Target, the S23 ribosomal protein from Mesotoga (possibly one domain of it): MSFGFKNLEVWKVSKSFAKDVYELTSSFTSDEKFGLVAQLRRAAISVMSNIAEGAGRKHKKEFDHFLYLARGSLNEALAQLEISFEFGYLNRDQLDLIEKKAESINRMLWKLSKSLEKSEDR

Starting binder, a 118-residue nanobody (VHH): QGQLVESGGGLVQPGGSLRLSCADAGDSFRGSVLAWYRQAPGKERELVARILTSSLITYADFVKGRFTISRDNAKSTLYLQMNSLKPEDTAMYYCARHPPGRRDNIYWGQGTRVTVSA

Folding the sequences together gives this model.
């Protein structure tokens, strides 16, 4: 039996996003290894983890709550990416590329949450 | 800083295919955003595609699935597979490399010409 969250498009893209954050942060200076790199990577992992956790919950209201938590983690990652740019660890091209993927995830989370609201009575 | 050298351009009939390559002798290929731009006569240079990783790619709207950008970090080479070519794709094609971080230096190749005509 396969786990249902692996079939969610938003989970697949959030996993890809986490991989991309690891790639981007691999070129940050070594003195950020336990600071900004660690925090950013943790936030990126949390996006996909919250989606997976929510998908395993019995009730749609619980699932929607974890989708809200996933959006929070996405915002945290975006804030940390922005400050990484301000510190000079990212250039504009790098930031634009990863933000575009984050926007896609945000739209998918919104659509999924809306679908749960429509079926809330069940 | 190394030089970017494009190759693979040429004359092709509409509907045909070409594969552009860009070799980079520079020491910061890995981690750089790589891109293809094009410039038709009398027009401004425009983005065709850019790539950081296999999952961090953007294409200009006019590409419409016809082109595929890829990179080989081991060979320090950027590629553009161009299929279903149209006369409006006729242009000089340029490779660009933007090293990571705040560096403002985008490195450009000298270009390879693509001509699509009957």
């Amino acid at each position: 039996m396969s786990f249902g969250f692996k079939n969610l498009e938003v989970w697949k893209v959030s996993k890809s996003f986490a991989k991309d954050v690891y790639e981007l942060t691999s070129s940050f200076t070594s003195d950020e290894k336990f600071g900004l790199v660690a925090q950013l990577r943790r936030a990126a992992i949390s996006v996909m983890s919250n989606i997976a956790e929510g998908a395993g919950r019995k009730h749609k209201k619980e699932f929607d709550h974890f989708l809200y938590l996933a959006r929070g983690s996405l915002n945290e990652a975006l804030a940390q990416l922005e400050i990484s740019f301000e510190f000079g660890y990212l250039n504009r091209d790098q930031l634009d590329l990863i933000e575009k993927k984050a926007e896609s995830i945000n739209r998918m989370l919104w659509k999924l949450s809306k679908s749960l609201e429509k079926s809330e009575d069940r | 800083q190394g030089q970017l050298v494009e190759s693979g351009g040429g004359l092709v009939q509409p509907g045909g295919s070409l594969r552009l390559s860009c070799a980079d002798a520079g020491d910061s290929f890995r981690g750089s955003v790589l891109a293809w731009y094009r410039q038709a006569p009398g027009k401004e240079r425009e983005l065709v595609a850019r790539i950081l990783t296999s999952s961090l790619i953007t294409y200009a709207d006019f590409v419409k699935g016809r082109f595929t950008i890829s990179r080989d970090n081991a060979k320090s080479t950027l590629y553009l597979q161009m299929n279903s070519l149209k006369p409006e794709d006729t242009a000089m094609y340029y490779c660009a490399r933007h090293p990571p971080g705040r560096r403002d230096n985008i490195y450009w190749g000298q270009g390879t010409r693509v001509t699509v005509s009957a």

The site comprised two helical stretches of the target, around Asp20 and Leu97, and a loop containing Gly88 and Asn91. Binder CDR2 lay against the helices, CDR3 followed the loop, and Val33 of CDR1 rested on target Asp93, Gln94 and Leu97. Numbering is sequential along each chain and follows no antibody scheme. All structures and binding outcomes were computed, and none was measured experimentally. Each design was made from, and compared with, the best sequence so far, termed the reference.

The first design changed binder His98 and Gly101, both in CDR3, to Arg. Its predicted grip on the target was looser than before. His98 had hydrogen-bonded to target Asp93, and the Gly101 backbone to target Asn91 and Gln94. The variant could not be placed reliably. Two long side chains may have crowded this close approach, but their effects were not separated.

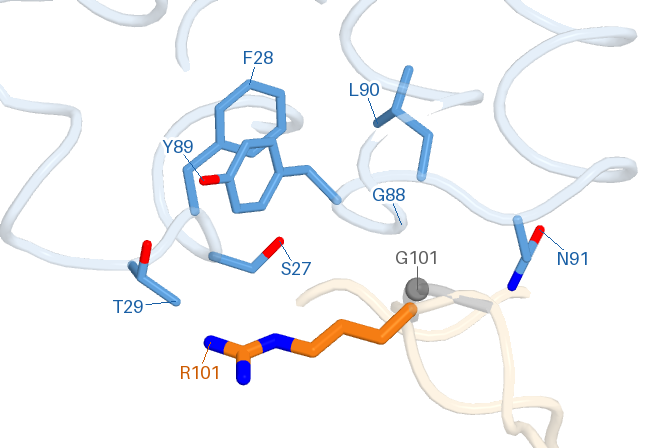
Binder Gly101 to Arg near target Gly88, Tyr89 and Asn91, with the old residue in gray, the new in orange and the target's residues in blue. Only one of the repeated predictions is pictured each time, with dashes for its possible hydrogen bonds; a bond that most other predictions lack is treated as absent in the text.

Once Thr53 to Asn was in CDR2, predicted affinity was higher. Thr53 had hydrogen-bonded to target Asp20, whereas Asn53 bonded to both Asp20 and Glu23, probably because its amide reached farther. Binder Leu52 also gained contact with target Glu23, while binder Arg102 lost its packing against target Glu86. This design became the reference.

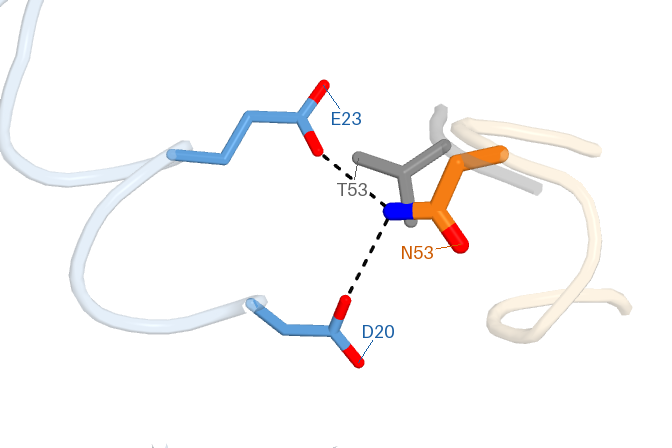
Binder Thr53 to Asn, with target Asp20 and Glu23.

Introduced into CDR2, Leu52 to Lys gave a modelled affinity that was severely compromised. Leu52 had lain against target Glu23 and Leu24, and no dependable binding mode emerged with lysine. Despite the nearby glutamate, a charged group was probably a poor replacement for hydrocarbon next to Leu24.

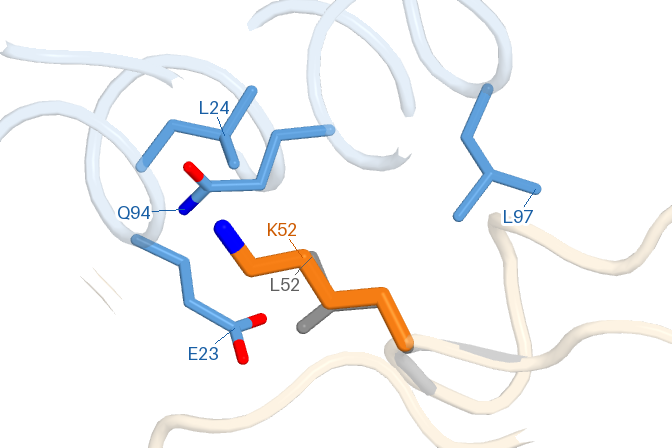
Binder Leu52 to Lys, overlaid on the reference pose, with target Glu23, Leu24 and Leu97.

With Pro100 to Ala in CDR3, the predicted grip was far looser. Pro100 had only grazed target Ser27, Asn91 and Gln94, yet the variant had no well-defined position on the target. The contacts did not explain so large a loss. Proline restricts backbone rotation and may have held the loop in shape.

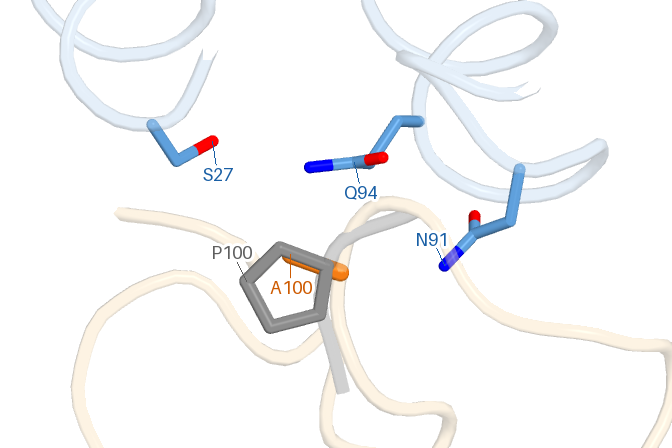
Binder Pro100 to Ala, with target Ser27, Asn91 and Gln94.

After Arg50 to Ser in CDR2, computed affinity was much lower. In the reference, Arg50 formed salt bridges with target Asp93 and Asp96. Serine is short and neutral, so it presumably left this acidic patch without a partner, and the arrangement of the complex became uncertain.

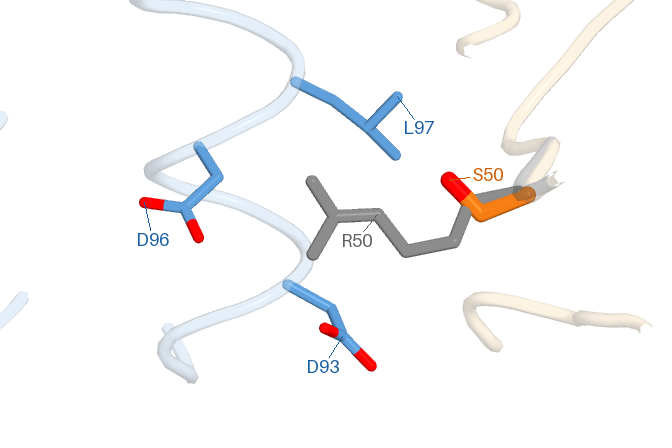
Binder Arg50 to Ser, overlaid on the reference pose, with target Asp93, Asp96 and Leu97.

Together, Asn53 to Ser in CDR2 and Gly101 to Tyr in CDR3 greatly compromised predicted affinity. Asn53 had bridged target Asp20 and Glu23, and the Gly101 backbone had bonded to target Gln94. No reliable complex was obtained. Serine may have been too short, or tyrosine too bulky beside the target loop, but neither was tested alone.

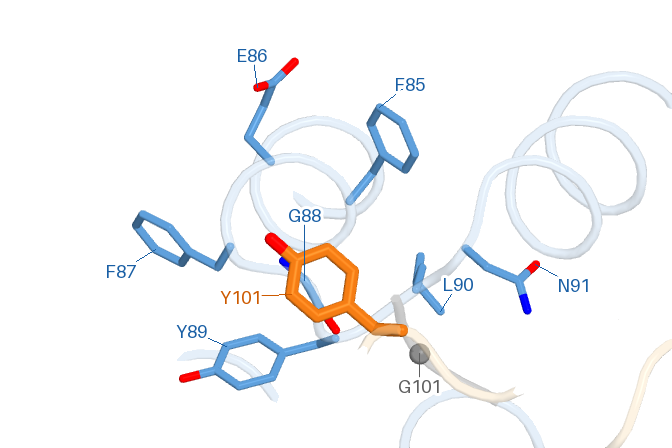
Binder Gly101 to Tyr, overlaid on the reference pose, with target residues Phe85 through Asn91.

The Pro100 to Tyr variant's modelled hold on the target was much looser than before. A large ring might have extended proline's slight contacts with target Ser27, Asn91 and Gln94, but the binder could not be positioned with confidence. That small and large replacements fared alike suggested a role for proline's backbone geometry.

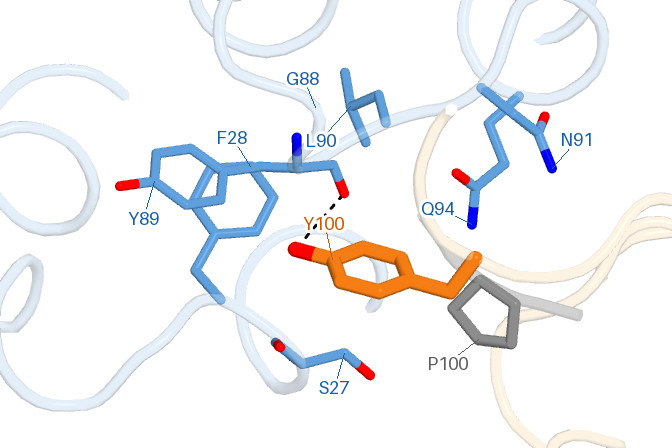
Binder Pro100 to Tyr, with target Ser27, Phe28, Asn91 and Gln94.

Once His98 to Ser and Arg102 to Glu were in CDR3, expected affinity was lower. Ser98 kept a hydrogen bond to target Asp93 and made a backbone hydrogen bond with target Asn91. Arg102 had paired backbone to backbone with target Gly88, whereas Glu102 merely brushed Asn91. Binder Gly101 lost its bond to target Gln94, although binder Arg103 gained contact with target Phe85. The loop appeared to have shifted, and either substitution could have been responsible.

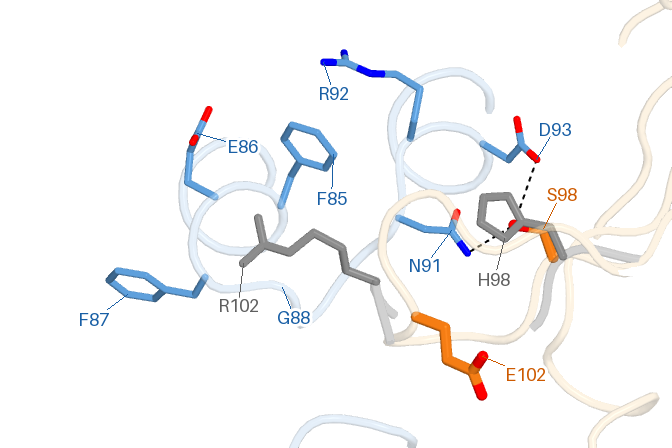
Binder His98 to Ser and Arg102 to Glu, with target Phe85, Gly88, Asn91 and Asp93.

Placed in CDR2, Leu56 to Ile sharply reduced computed affinity. Leu56 had nestled among target Asp20, Leu97, Ile98 and Lys101, between the helices. Isoleucine is similarly hydrophobic but branches closer to the backbone, and it yielded no trustworthy placement. The fit here seemed to depend on side-chain shape.

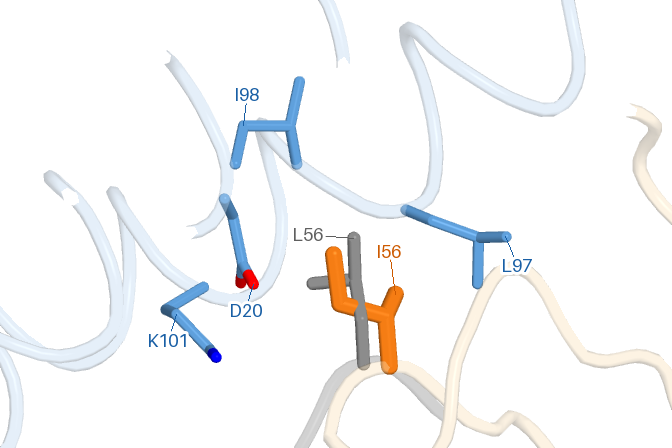
Binder Leu56 to Ile, with target Asp20, Leu97, Ile98 and Lys101.

The Arg50 to Gly variant was predicted to grip far more loosely. Glycine removed the side chain that had paired with target Asp93 and Asp96, and the binding mode was left unresolved. Added flexibility may have contributed, but loss of the positive charge would account for both this result and that with serine.

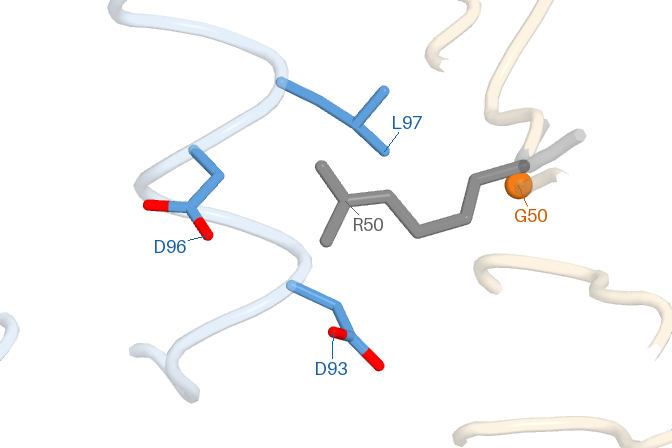
Binder Arg50 to Gly, with target Asp93, Asp96 and Leu97.

With Leu52 to Phe in CDR2, predicted affinity was higher. Phe52 lay against target Glu23 and Leu24, just as leucine had, so no new partner explained the gain. The flat, nonpolar ring may have covered the same surface more fully. This design, carrying Asn53 and Phe52, became the reference.

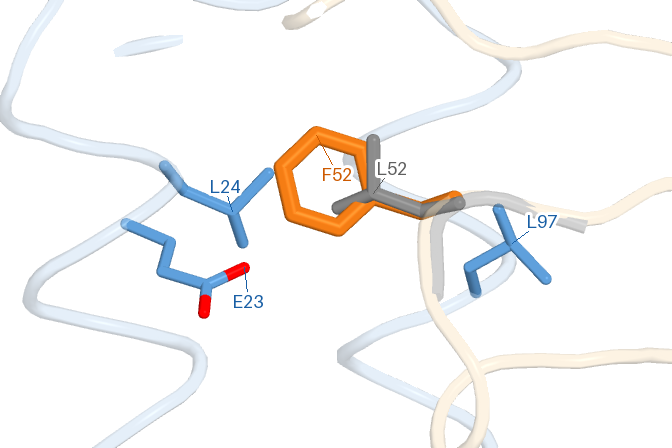
Binder Leu52 to Phe, with target Glu23, Leu24 and Leu97.

Introduced at the same position, Phe52 to Arg left modelled affinity badly compromised. The ring that had covered target Glu23 and Leu24 was gone, and no convincing complex formed. As with lysine, a flexible cation appeared unsuited to a spot that relied on nonpolar packing.

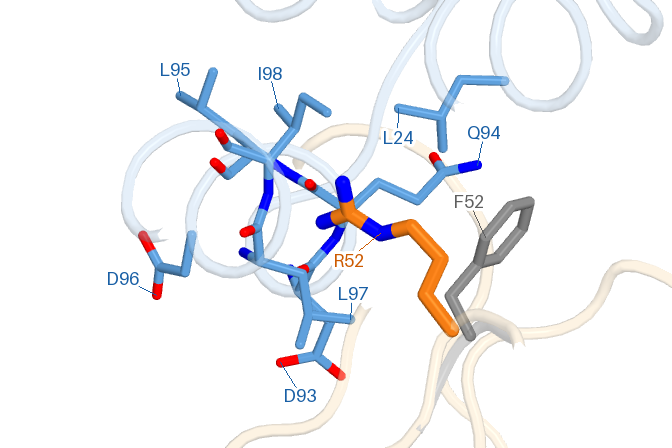
Binder Phe52 to Arg, overlaid on the reference pose, with target Leu24, Gln94 and Leu97.

The Phe52 to Trp variant's computed grip was far looser than the reference's. Trp52 still touched target Leu24 but no longer Glu23. Binder Arg50 gained contact with target Leu97, while binder Gly101 lost its backbone bond to target Gln94. The larger indole may have disturbed how the binder sat, implying a size limit at this position.

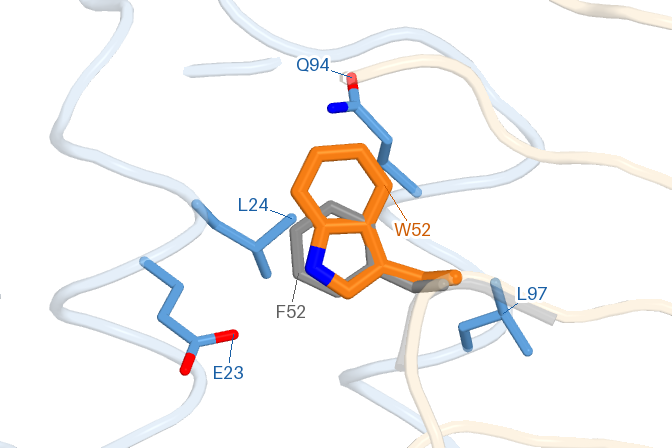
Binder Phe52 to Trp, with target Glu23, Leu24, Gln94 and Leu97.

When Leu56 to Ile in CDR2 was combined with Pro99 to Asn in CDR3, expected affinity was much lower. Leu56 had sat between the target helices, and the Pro99 backbone had bonded to target Asn91. The variant's placement was uncertain. Because Ile56 alone had already caused a large loss, nothing could be concluded about Asn99.

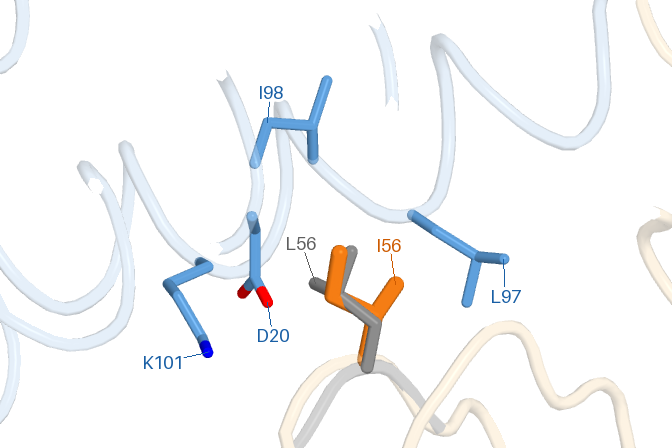
Binder Leu56 to Ile, overlaid on the reference pose, with target Asp20, Leu97, Ile98 and Lys101.

In CDR2, Asn53 to His gave a predicted affinity that was heavily compromised. Asn53 had hydrogen-bonded to target Asp20 and Glu23, and the variant found no clear binding orientation. Histidine can also donate hydrogen bonds, but its bulkier, rigid ring probably could not meet both carboxylates as the amide had.

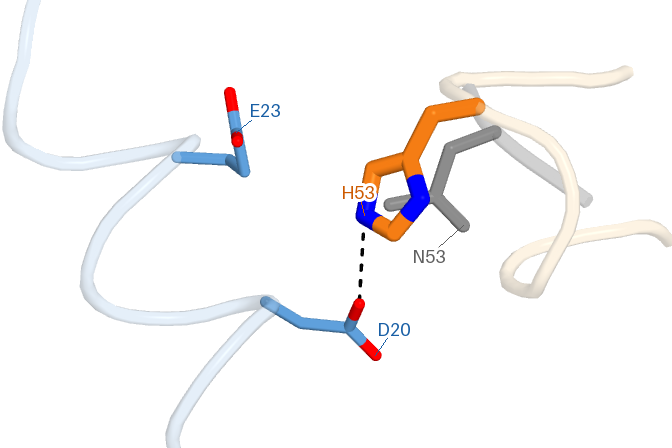
Binder Asn53 to His, with target Asp20 and Glu23.

With Ser55 to Glu in CDR2, the modelled hold was much looser. Ser55 had hydrogen-bonded to target Ser16, Asp20 and Lys101, with a backbone bond to Lys101 as well. No reliable arrangement was found for the variant. Glutamate was probably too long for this compact network and would have brought negative charge close to Asp20.

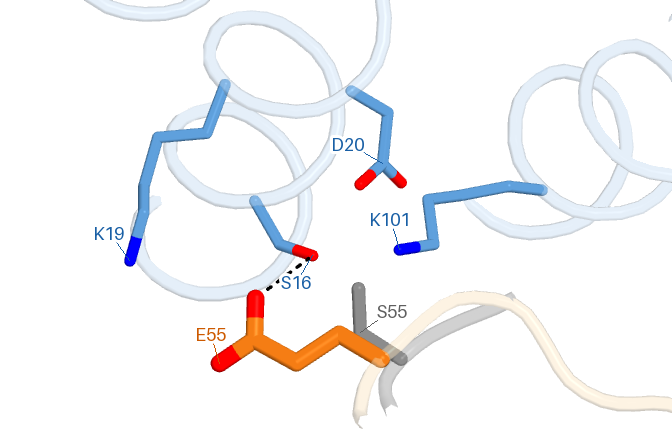
Binder Ser55 to Glu, with target Ser16, Lys19, Asp20 and Lys101.

Once Arg50 to Lys and Thr58 to Asp were in CDR2, computed affinity was higher. Lys50 preserved the salt bridges to target Asp93 and Asp96 and also touched target Leu97. Thr58 had rested against target Leu97 and Lys100, whereas Asp58 gave up the Leu97 contact and added a salt bridge to Lys100. Both binder positions now faced opposite charges, although this design alone could not apportion the gain. It became the reference.

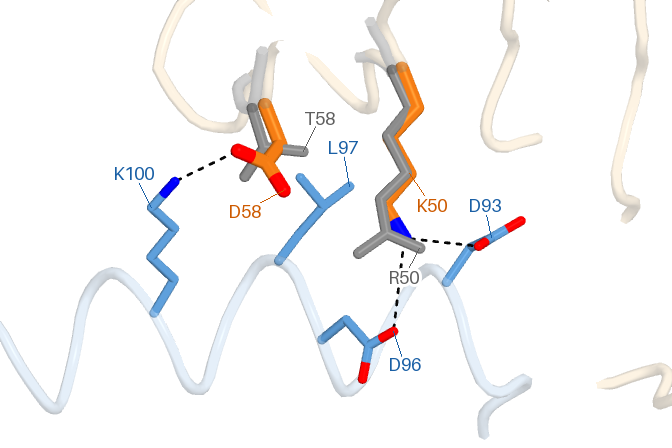
Binder Arg50 to Lys and Thr58 to Asp, with target Asp93, Asp96, Leu97 and Lys100.

Introduced into CDR3, Arg103 to His gave a predicted affinity that was roughly conserved. Arg103 had leaned on target Phe85, while His103 made no consistent contact with the target. That interaction therefore seemed to contribute little. The reference kept Arg103.

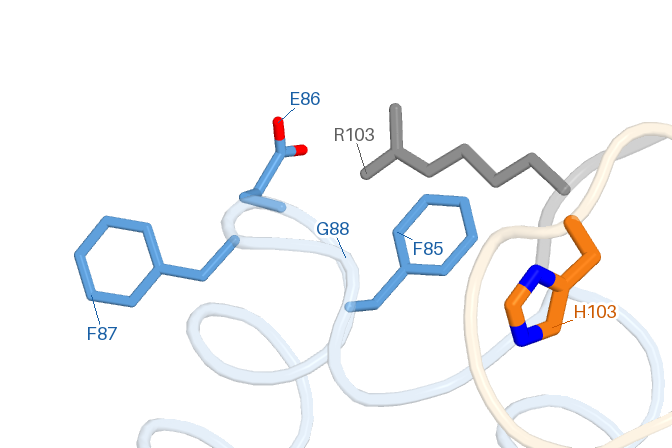
Binder Arg103 to His, with target residues Phe85 through Gly88.

The Lys50 to Arg variant's predicted grip was not appreciably tighter or looser than before. Binder Arg50 formed the same salt bridges with target Asp93 and Asp96, without lysine's packing against Asp93 and Leu97. Because this reversion retained Asp58, it pointed to Thr58 to Asp as the main source of the earlier paired gain. The reference kept Lys50.

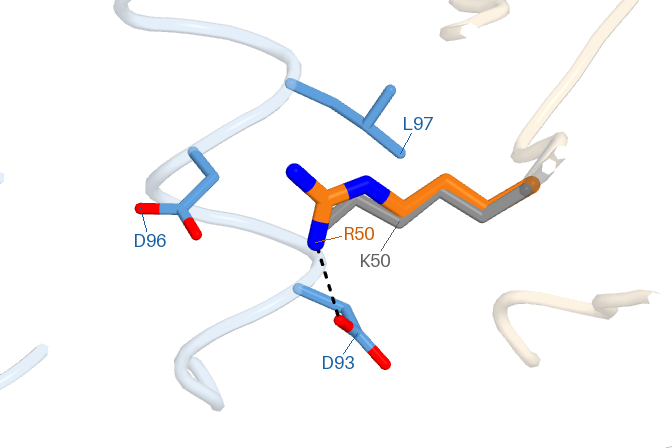
Binder Lys50 to Arg, with target Asp93, Asp96 and Leu97.

The best design overall carried Arg50 to Lys, Leu52 to Phe, Thr53 to Asn and Thr58 to Asp, all in CDR2. It was predicted to bind far better than the starting nanobody, with moderate confidence in the modelled interface.

Final binder: QGQLVESGGGLVQPGGSLRLSCADAGDSFRGSVLAWYRQAPGKERELVAKIFNSSLIDYADFVKGRFTISRDNAKSTLYLQMNSLKPEDTAMYYCARHPPGRRDNIYWGQGTRVTVSA

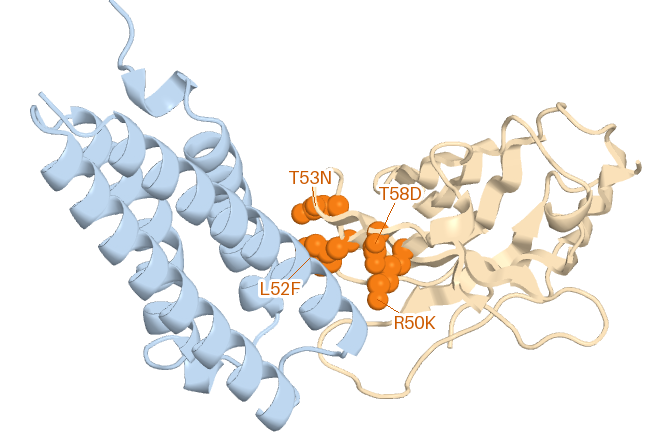
The whole final complex, with the target in pale blue, the binder in pale orange and the side chains that differ from the start as orange spheres.

Overall, the predictions favored a CDR2 matched to the target helices in charge and shape. This meant Lys or Arg at binder position 50, facing target Asp93 and Asp96, and Asp at position 58, facing target Lys100. Nonpolar packing was best served by Phe at position 52, against target Glu23 and Leu24, and by Leu at position 56, against target Leu97 and Ile98. Compact polar side chains, binder Asn53 and Ser55, supplied the hydrogen bonds around target Asp20. In CDR3, the predictions favored keeping Pro100 and, less certainly because they were changed only in pairs, His98, Pro99, Gly101 and Arg102, while position 103 tolerated His. They disfavored removing the positive charge at binder position 50, placing a cation or Trp at 52, and introducing His at 53, Glu at 55 or Ile at 56.